Design review of a minibinder against a Vibrio restriction endonuclease

A tryptophan on one strand of the target, a restriction endonuclease from Vibrio, marked the binding site, forming a hydrophobic patch with a nearby phenylalanine and proline. The starting design, a 94-residue minibinder, covered this patch with its first two strands and paired its third with a target strand. All structures and binding outcomes described here were computed rather than measured.

Target sequence: MGFSNVNGISPKEFELMVKAWFTEAGQGLTAFDAKHREKLRGSDGEYEIDVFISYEAIGLKIDVIVECKKYNYPIGRDLVQVLKSKKDSLGSNKAVLFSTSRFQSGAIEYAAKNGIALIQVVDGKVIYIQNSLFHRREFPQEIEKYAGLFWGNNVDGKLLFPLAVSTNRTFCLSSYLGL

Starting binder sequence: DELRVYYGRAPDGSATLTIIYDDDETGETYVVLIEAMNASPEEMLEALIEFLREQGVSEEEIKQIEDLFKKLSFEELLSNPAVQEILRRVMKNQ

The predicted pose of the binder on its target:
């Protein structure tokens, strides 16, 4: 067995990997910045955010709070509710929860209705199959050390389906950020 | 054990089929992602069938899927119990 499984990553390494994914995805954004373990004051107290992202879009400042949880149990609705509460207290535009374990269906439903994006990080068990039977296009087929299942909520609220994210495939994060 | 199947469009406009199987005994998640640029439902079915053949699904079962698609939308096909059973078996075998 190699060192590639999710259980072998430390909480700090996990947070820094997530920061790197957003940094790659955010290339091209005006005034983009990503900070690790940033302390922020909200309406009801101070919070330390695992990854804090800020940038400018159409003359407006946009911020994203990102929390990373390395747990051995499925993530329930209550943990997403905590992040929603932090988002509201801080007045953040976007909030994202990364987990090393799967999200329960109630957590996915709550997140979608409350504008919280969810990403489950997995260790090389995501299989990409890209096929263009009428147009021969070469798409990456990759098995990477770490990948994420991204449950974005920026599609008009009708479609709740995961998209794959990895170090070499950050397009859905770029789209999530507004690119 | 839970099987979840999603079909829709990614932000870049590609058709996306995502099959997720959570094994409650091991706690592991298995994912198959099929993406095809500008693909019709018929083209997505062809891609799914190619994958199923690679996983050892019989031509008899593939014909069953094709016959169902003559009467069902792709979304209805993906939720059809016979198709779900095939997908679950494939995902359990990795």
């Amino acid at each position: 067995m190699g060192f590639s499984n999710v259980n072998g990553i430390s909480p700090k390494e996990f947070e820094l990997m997530v920061k790197a994914w957003f940094t790659e995805a955010g290339q091209g954004l005006t005034a983009f910045d990503a900070k690790h373990r940033e302390k922020l004051r909200g309406s009801d107290g101070e919070y330390e955010i695992d990854v804090f992202i800020s940038y400018e879009a159409i003359g407006l400042k946009i911020d994203v709070i990102v929390e990373c949880k390395k747990y051995n149990y499925p993530i329930g609705r209550d943990l997403v509710q905590v992040l929603k509460s932090k988002k509201d207290s801080l007045g953040s535009n976007k909030a994202v929860l990364f987990s090393t374990s799967r999200f329960q269906s109630g957590a996915i439903e709550y997140a979608a209705k409350n504008g919280i994006a969810l990403i489950q990080v997995v260790d090389g068990k995501v299989i990409y199959i890209q096929n263009s039977l009428f147009h021969r296009r070469e798409f990456p087929q990759e098995i990477e050390k770490y990948a994420g299942l991204f449950w974005g909520n920026n599609v008009d609220g009708k479609l709740l389906f995961p998209l794959a994210v990895s170090t070499n495939r950050t397009f859905c994060l770029s789209s999530y950020l507004g690119l | 054990d839970e099987l979840r199947v999603y079909y829709g469009r990614a932000p870049d406009g590609s058709a996306t089929l995502t099959i997720i199987y959570d094994d409650d005994e091991t706690g592991e998640t298995y994912v198959v992602l099929i993406e095809a640029m500008n693909a019709s439902p018929e083209e997505m079915l062809e891609a799914l069938i190619e994958f199923l053949r690679e996983q050892g699904v019989s031509e008899e079962e593939i014909k069953q899927i094709e016959d169902l698609f003559k009467k069902l939308s792709f979304e209805e096909l993906l939720s059809n119990p016979a198709v779900q059973e095939i997908l679950r078996r494939v995902m359990k075998n990795q």

Each round mutated the parent sequence, meaning the best design up to that point.

Round 1. G8S, L33M and P81E in the binder were expected to leave affinity intact. M33 reached target L163 and A164 but gave up leucine's packing on target Y128 and its backbone hydrogen bond to I129. Binder S8 settled against target F161, while position 81 stayed off the interface. The pose shifted and binder P11 and D12 left target F171, so gains and losses may have cancelled. The parent sequence was kept.

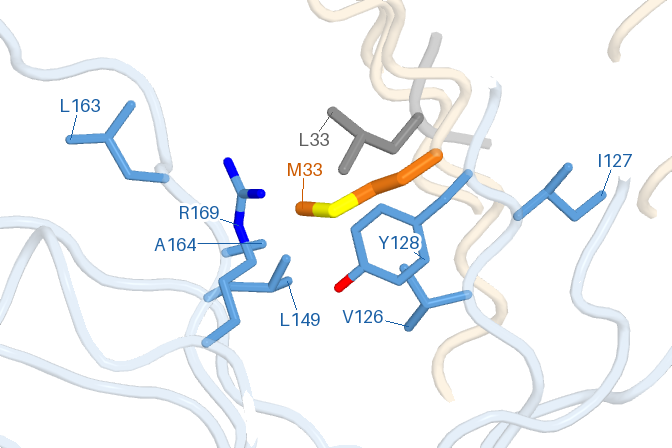
Binder L33M near target Y128, L163 and A164, with the old side chain gray, the new one orange and target residues blue. The close-ups each come from a single predicted structure, whose polar contacts are dashed; the discussion ignores those that don't recur across predictions.

Round 2. With Y6K, L33V and M37W, the binder was predicted to grip the target about the same, and none was kept. The pose shifted, but V33 preserved leucine's contacts, consistent with valine's liking for strands. K6 retained target F161 while losing W151 and P162, and binder W37 only grazed the target.

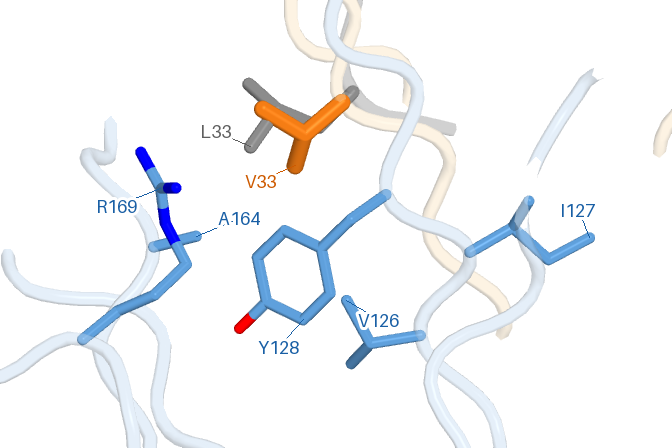
Binder L33V beside target I127 and Y128.

Round 3. The Y6W, E25K and L33Y variant was predicted to bind more tightly and became the parent sequence. Y33 exchanged leucine's contacts along target I127 to I129 for packing on L163 and A164, a nonpolar surface suited to a ring. W6 lay on target F161 and P162 but lacked tyrosine's contact with W151, and binder position 25 stayed clear of the target. Either new ring could have contributed.

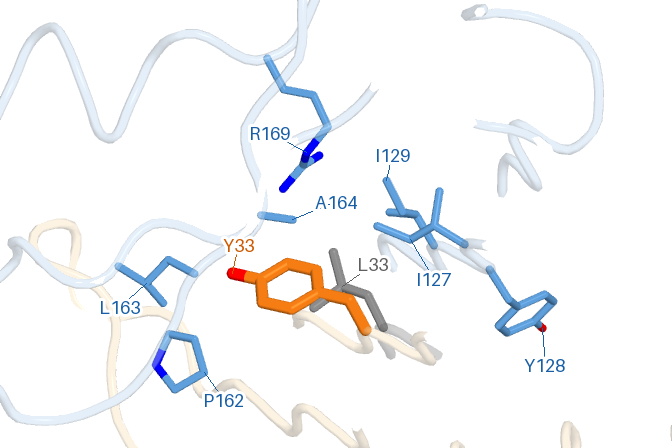
Binder L33Y near target Y128, L163 and A164.

Round 4. For G27Y, I34R and E54K, the predicted binding outlook was strongly negative, and they were dropped. No reliable pose emerged, and the original residues had made little or no target contact. Replacing glycine may have strained the binder's loop, but the contacts did not explain the loss.

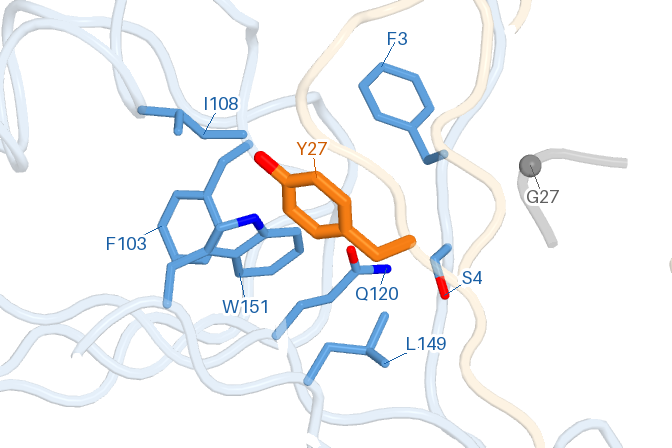
Binder G27Y laid onto the earlier pose, near target F3, S4 and F103.

Round 5. T29I was modelled as detrimental to binding and was not adopted. Threonine had hydrogen-bonded to target Q120 and rested against V122, whereas isoleucine, which has no hydroxyl, only brushed them. Binder contacts with target P162, W151 and R102 also disappeared, suggesting that this small polar residue helped seat the sheet.

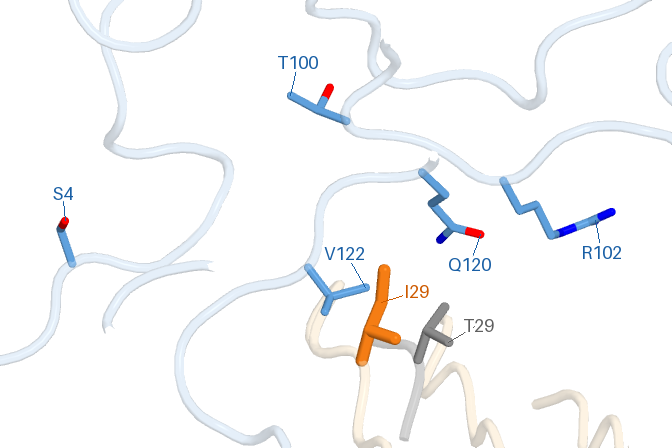
Binder T29I beside target Q120 and V122.

Round 6. For this binder, R9W, V31Y and E54F were predicted to hinder binding and were set aside. The variant could not be placed with confidence. V31 had rested on target L149, while the other two positions were peripheral. Tyrosine may have been too large at 31, though it was not tested alone.

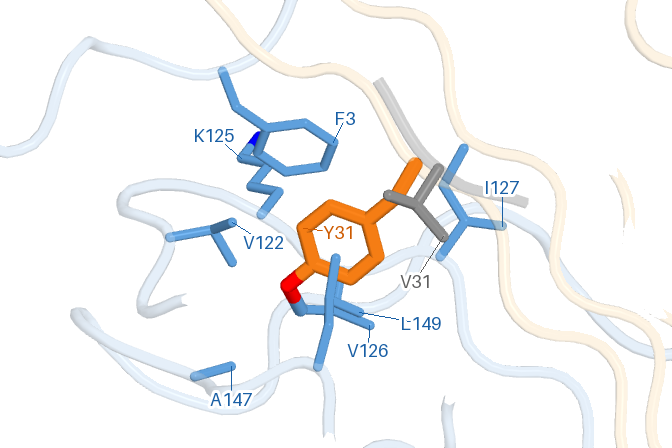
Binder V31Y among target V122, V126 and L149.

Round 7. T29R, V31A and E35I were expected to lower affinity sharply, so the parent sequence stood. The pose was uncertain. The replaced side chains had supplied a hydrogen bond to target Q120, packing on L149 and a salt bridge to R169, respectively, and losing any of these could have mattered.

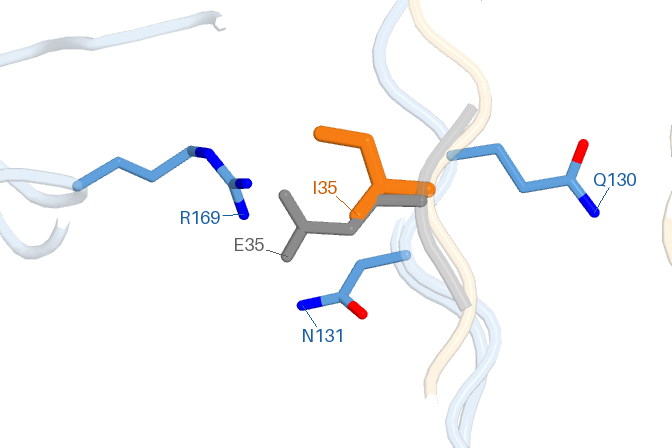
Binder E35I laid onto the earlier pose, near target Q130, N131 and R169.

Round 8. With W6M, the binder's modelled grip was about the same, and tryptophan stayed. Methionine kept the packing on target F161 and P162 and added W151, although binder T18 lost its hydrogen bond to the target P162 backbone. The patch appeared to accept a flexible hydrophobic chain as readily as a ring.

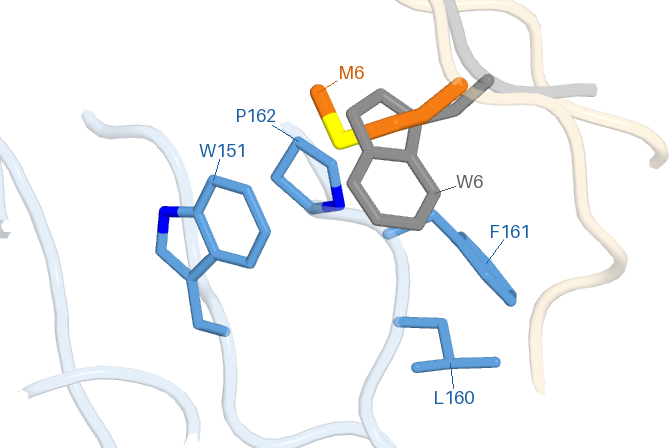
Binder W6M beside target W151, F161 and P162.

Round 9. The T29V variant was predicted to bind less tightly and was discarded. Valine has nearly threonine's shape and still touched target V122, but it could not hydrogen-bond to Q120. Binder T18 and I20 also lost contacts with target P162 and W151. Together with T29I, this pointed to the hydroxyl as the useful feature.

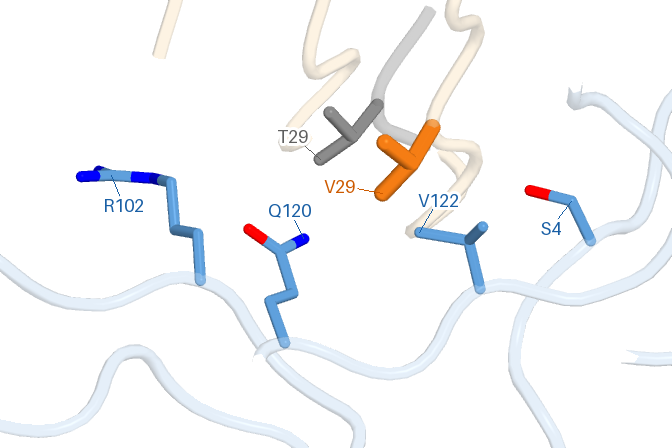
Binder T29V beside target Q120 and V122.

Round 10. The computed binding outlook for R4E, E28R and I34L was neutral, leaving the parent sequence unchanged. From positions previously making little or no contact, R28 formed a salt bridge with target D123 and L34 met target Y128, while E4 remained marginal. Elsewhere, binder D22 replaced D24 in a salt bridge to target R102. Binder E43 gained a contact while P11 and T18 each lost one, perhaps an even trade.

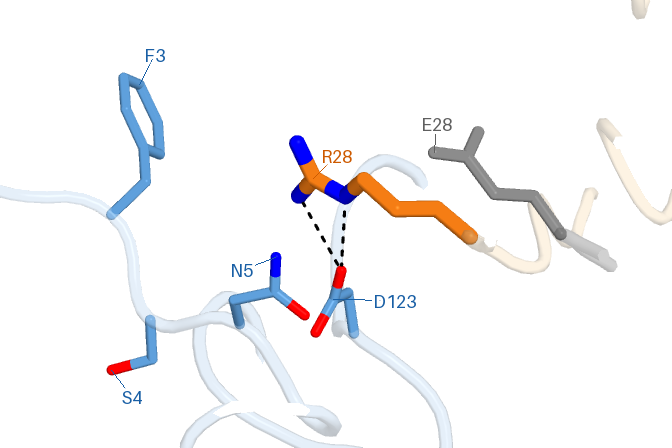
Binder E28R near target F3, S4 and D123.

Round 11. E35R was predicted to be detrimental to binding and was rejected. Glutamate had paired with target R169, so the reversal probably brought two positive charges together. No dependable pose was available to confirm this.

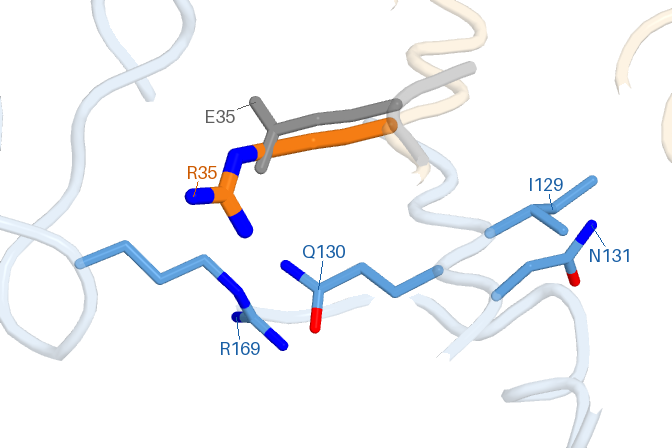
Binder E35R near target N131 and R169.

Round 12. For this binder, R9W, P11M and V31M were expected to hinder binding and were not retained. W9 gained packing on target F161, and M11 traded target L163 and F171 for F150 and N153. M31 kept target L149 and added a backbone bond to K125. The binder's first helix also reached target F139, but its second strand lost contacts with target P162, W151 and R102, which may have outweighed the gains.

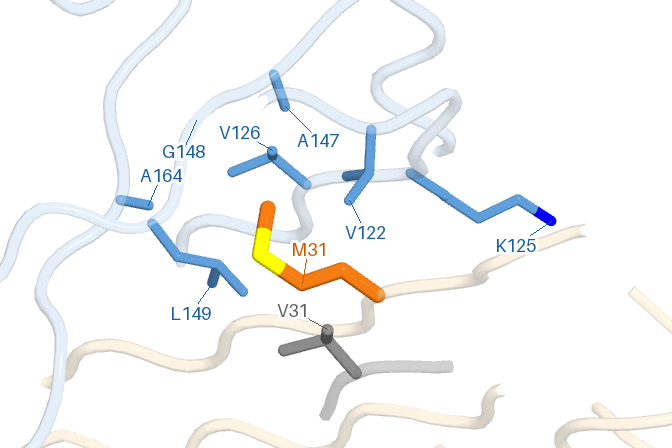
Binder V31M near target K125, V126 and L149.

Round 13. V31R, A36R and A47D were expected to lower affinity greatly and were abandoned. No credible pose resulted. Arginine at 31 would have brought a charge to the nonpolar surface at target L149. Neither alanine had a stable target contact, but charges there might have disturbed the binder's fold.

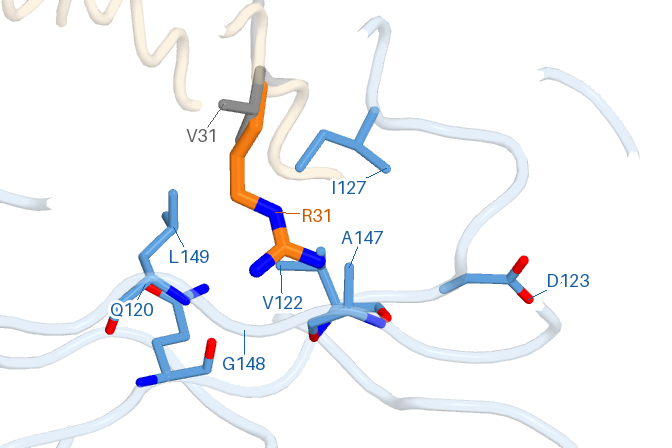
Binder V31R laid onto the earlier pose, near target V122, I127 and L149.

Round 14. With D12S, T29L and E43M, the binder was predicted to grip worse, and the parent sequence remained. The pose was unresolved. D12 had touched target F171, and E43 had no lasting contact. Leucine removed the hydroxyl that bonded to target Q120, in keeping with the earlier losses at binder position 29.

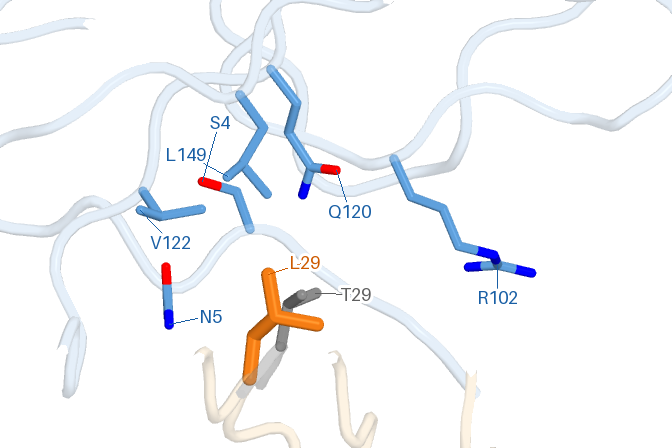
Binder T29L near target R102, Q120 and V122.

Round 15. The D23P, E28K and I34L variant was predicted to bind far more tightly and became the parent sequence. K28 lay against target F3, which glutamate had only skimmed, and L34 gained target Y128. P23 stayed off the target but may have stiffened the loop. In the shifted pose, binder D22 formed a salt bridge with target R102, while binder T29 packed against that arginine and made a backbone bond to target S4. Binder P11, D12 and T18 lost contacts. I34L had also appeared in neutral round 10, hinting that the loop mutations mattered, though neither was isolated.

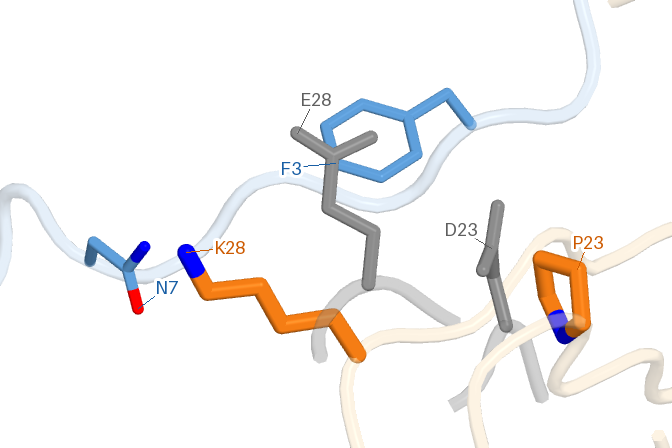
Binder E28K and D23P with target F3 and N7, the old binder laid onto the new pose.

Round 16. For E2Y, the predicted binding outlook was positive, and it joined the parent sequence. Tyrosine gave up glutamate's salt bridge to target R102 but kept the packing, plausibly because an aromatic ring suits arginine's flat, charged end. Binder F51 also gained contact with target R137.

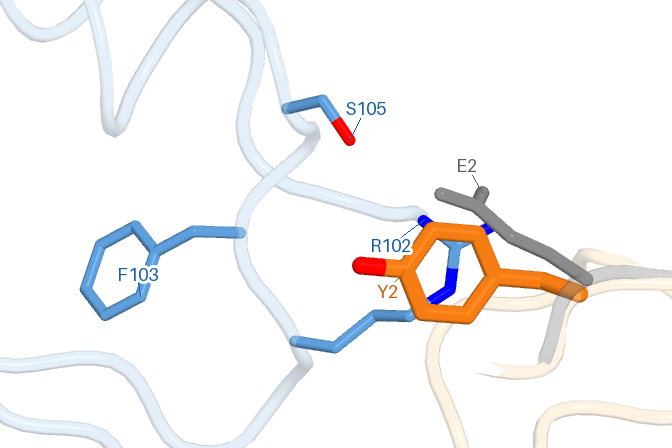
Binder E2Y beside target R102, F103 and S105.

Round 17. T26M, G27Y and E43Q were modelled as severely detrimental to binding and were not kept. T26 and G27 had made backbone hydrogen bonds to target Y73 and R102, and both bonds vanished. Y27 touched target N72 instead, and Q43 merely grazed target F134. Binder T29 lost target R102 and Q120, and binder F51 lost target R137. As in round 4, the loop may have needed its glycine.

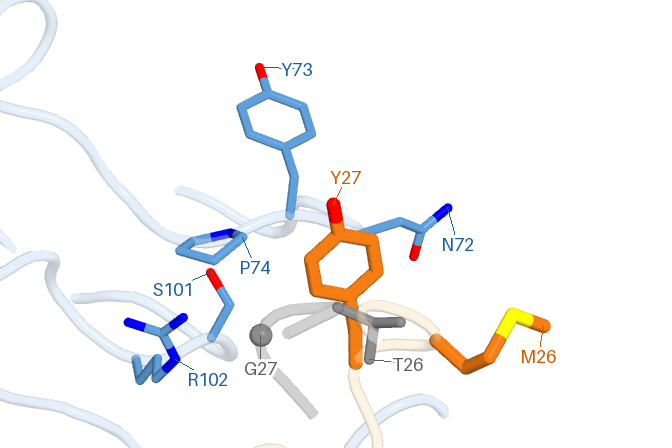
Binder G27Y and T26M near target N72, Y73 and R102.

The best design came from round 16 and was predicted to bind far better than the start, with a confidently modelled interface. It carried E2Y, Y6W, D23P, E25K, E28K, L33Y and I34L.

Final binder sequence: DYLRVWYGRAPDGSATLTIIYDPDKTGKTYVVYLEAMNASPEEMLEALIEFLREQGVSEEEIKQIEDLFKKLSFEELLSNPAVQEILRRVMKNQ

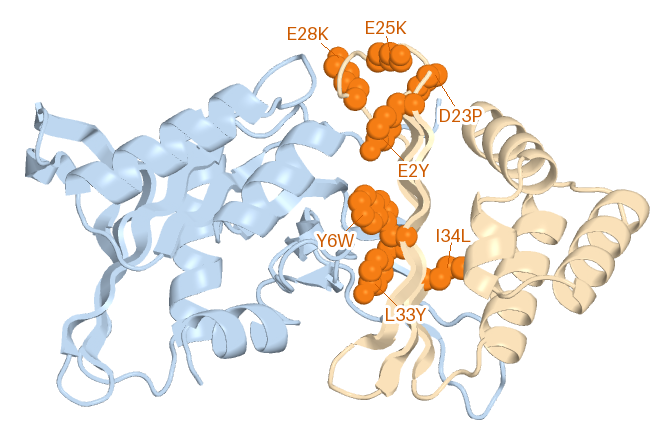
The final complex, with the target pale blue, the binder pale orange and side chains that differ from the start as orange spheres.

The predictions favored a binder whose third strand paired with target V126, Y128 and Q130. That strand carried valine at 31, tyrosine at 33 against target L149, L163 and A164, leucine at 34 against target Y128, and an acid at 35 facing target R169. A large hydrophobic residue at binder position 6, either tryptophan or methionine, suited target W151, F161 and P162. Target R102 was best surrounded by an aromatic ring at binder position 2, isoleucine at 20, aspartate at 22 and threonine at 29, whose hydroxyl also reached target Q120. The predictions disfavored purely hydrophobic side chains at binder position 29 and a positive charge at 35. On the weaker evidence of combined mutations, they also argued against replacing binder V31 or adding bulk at T26 and G27.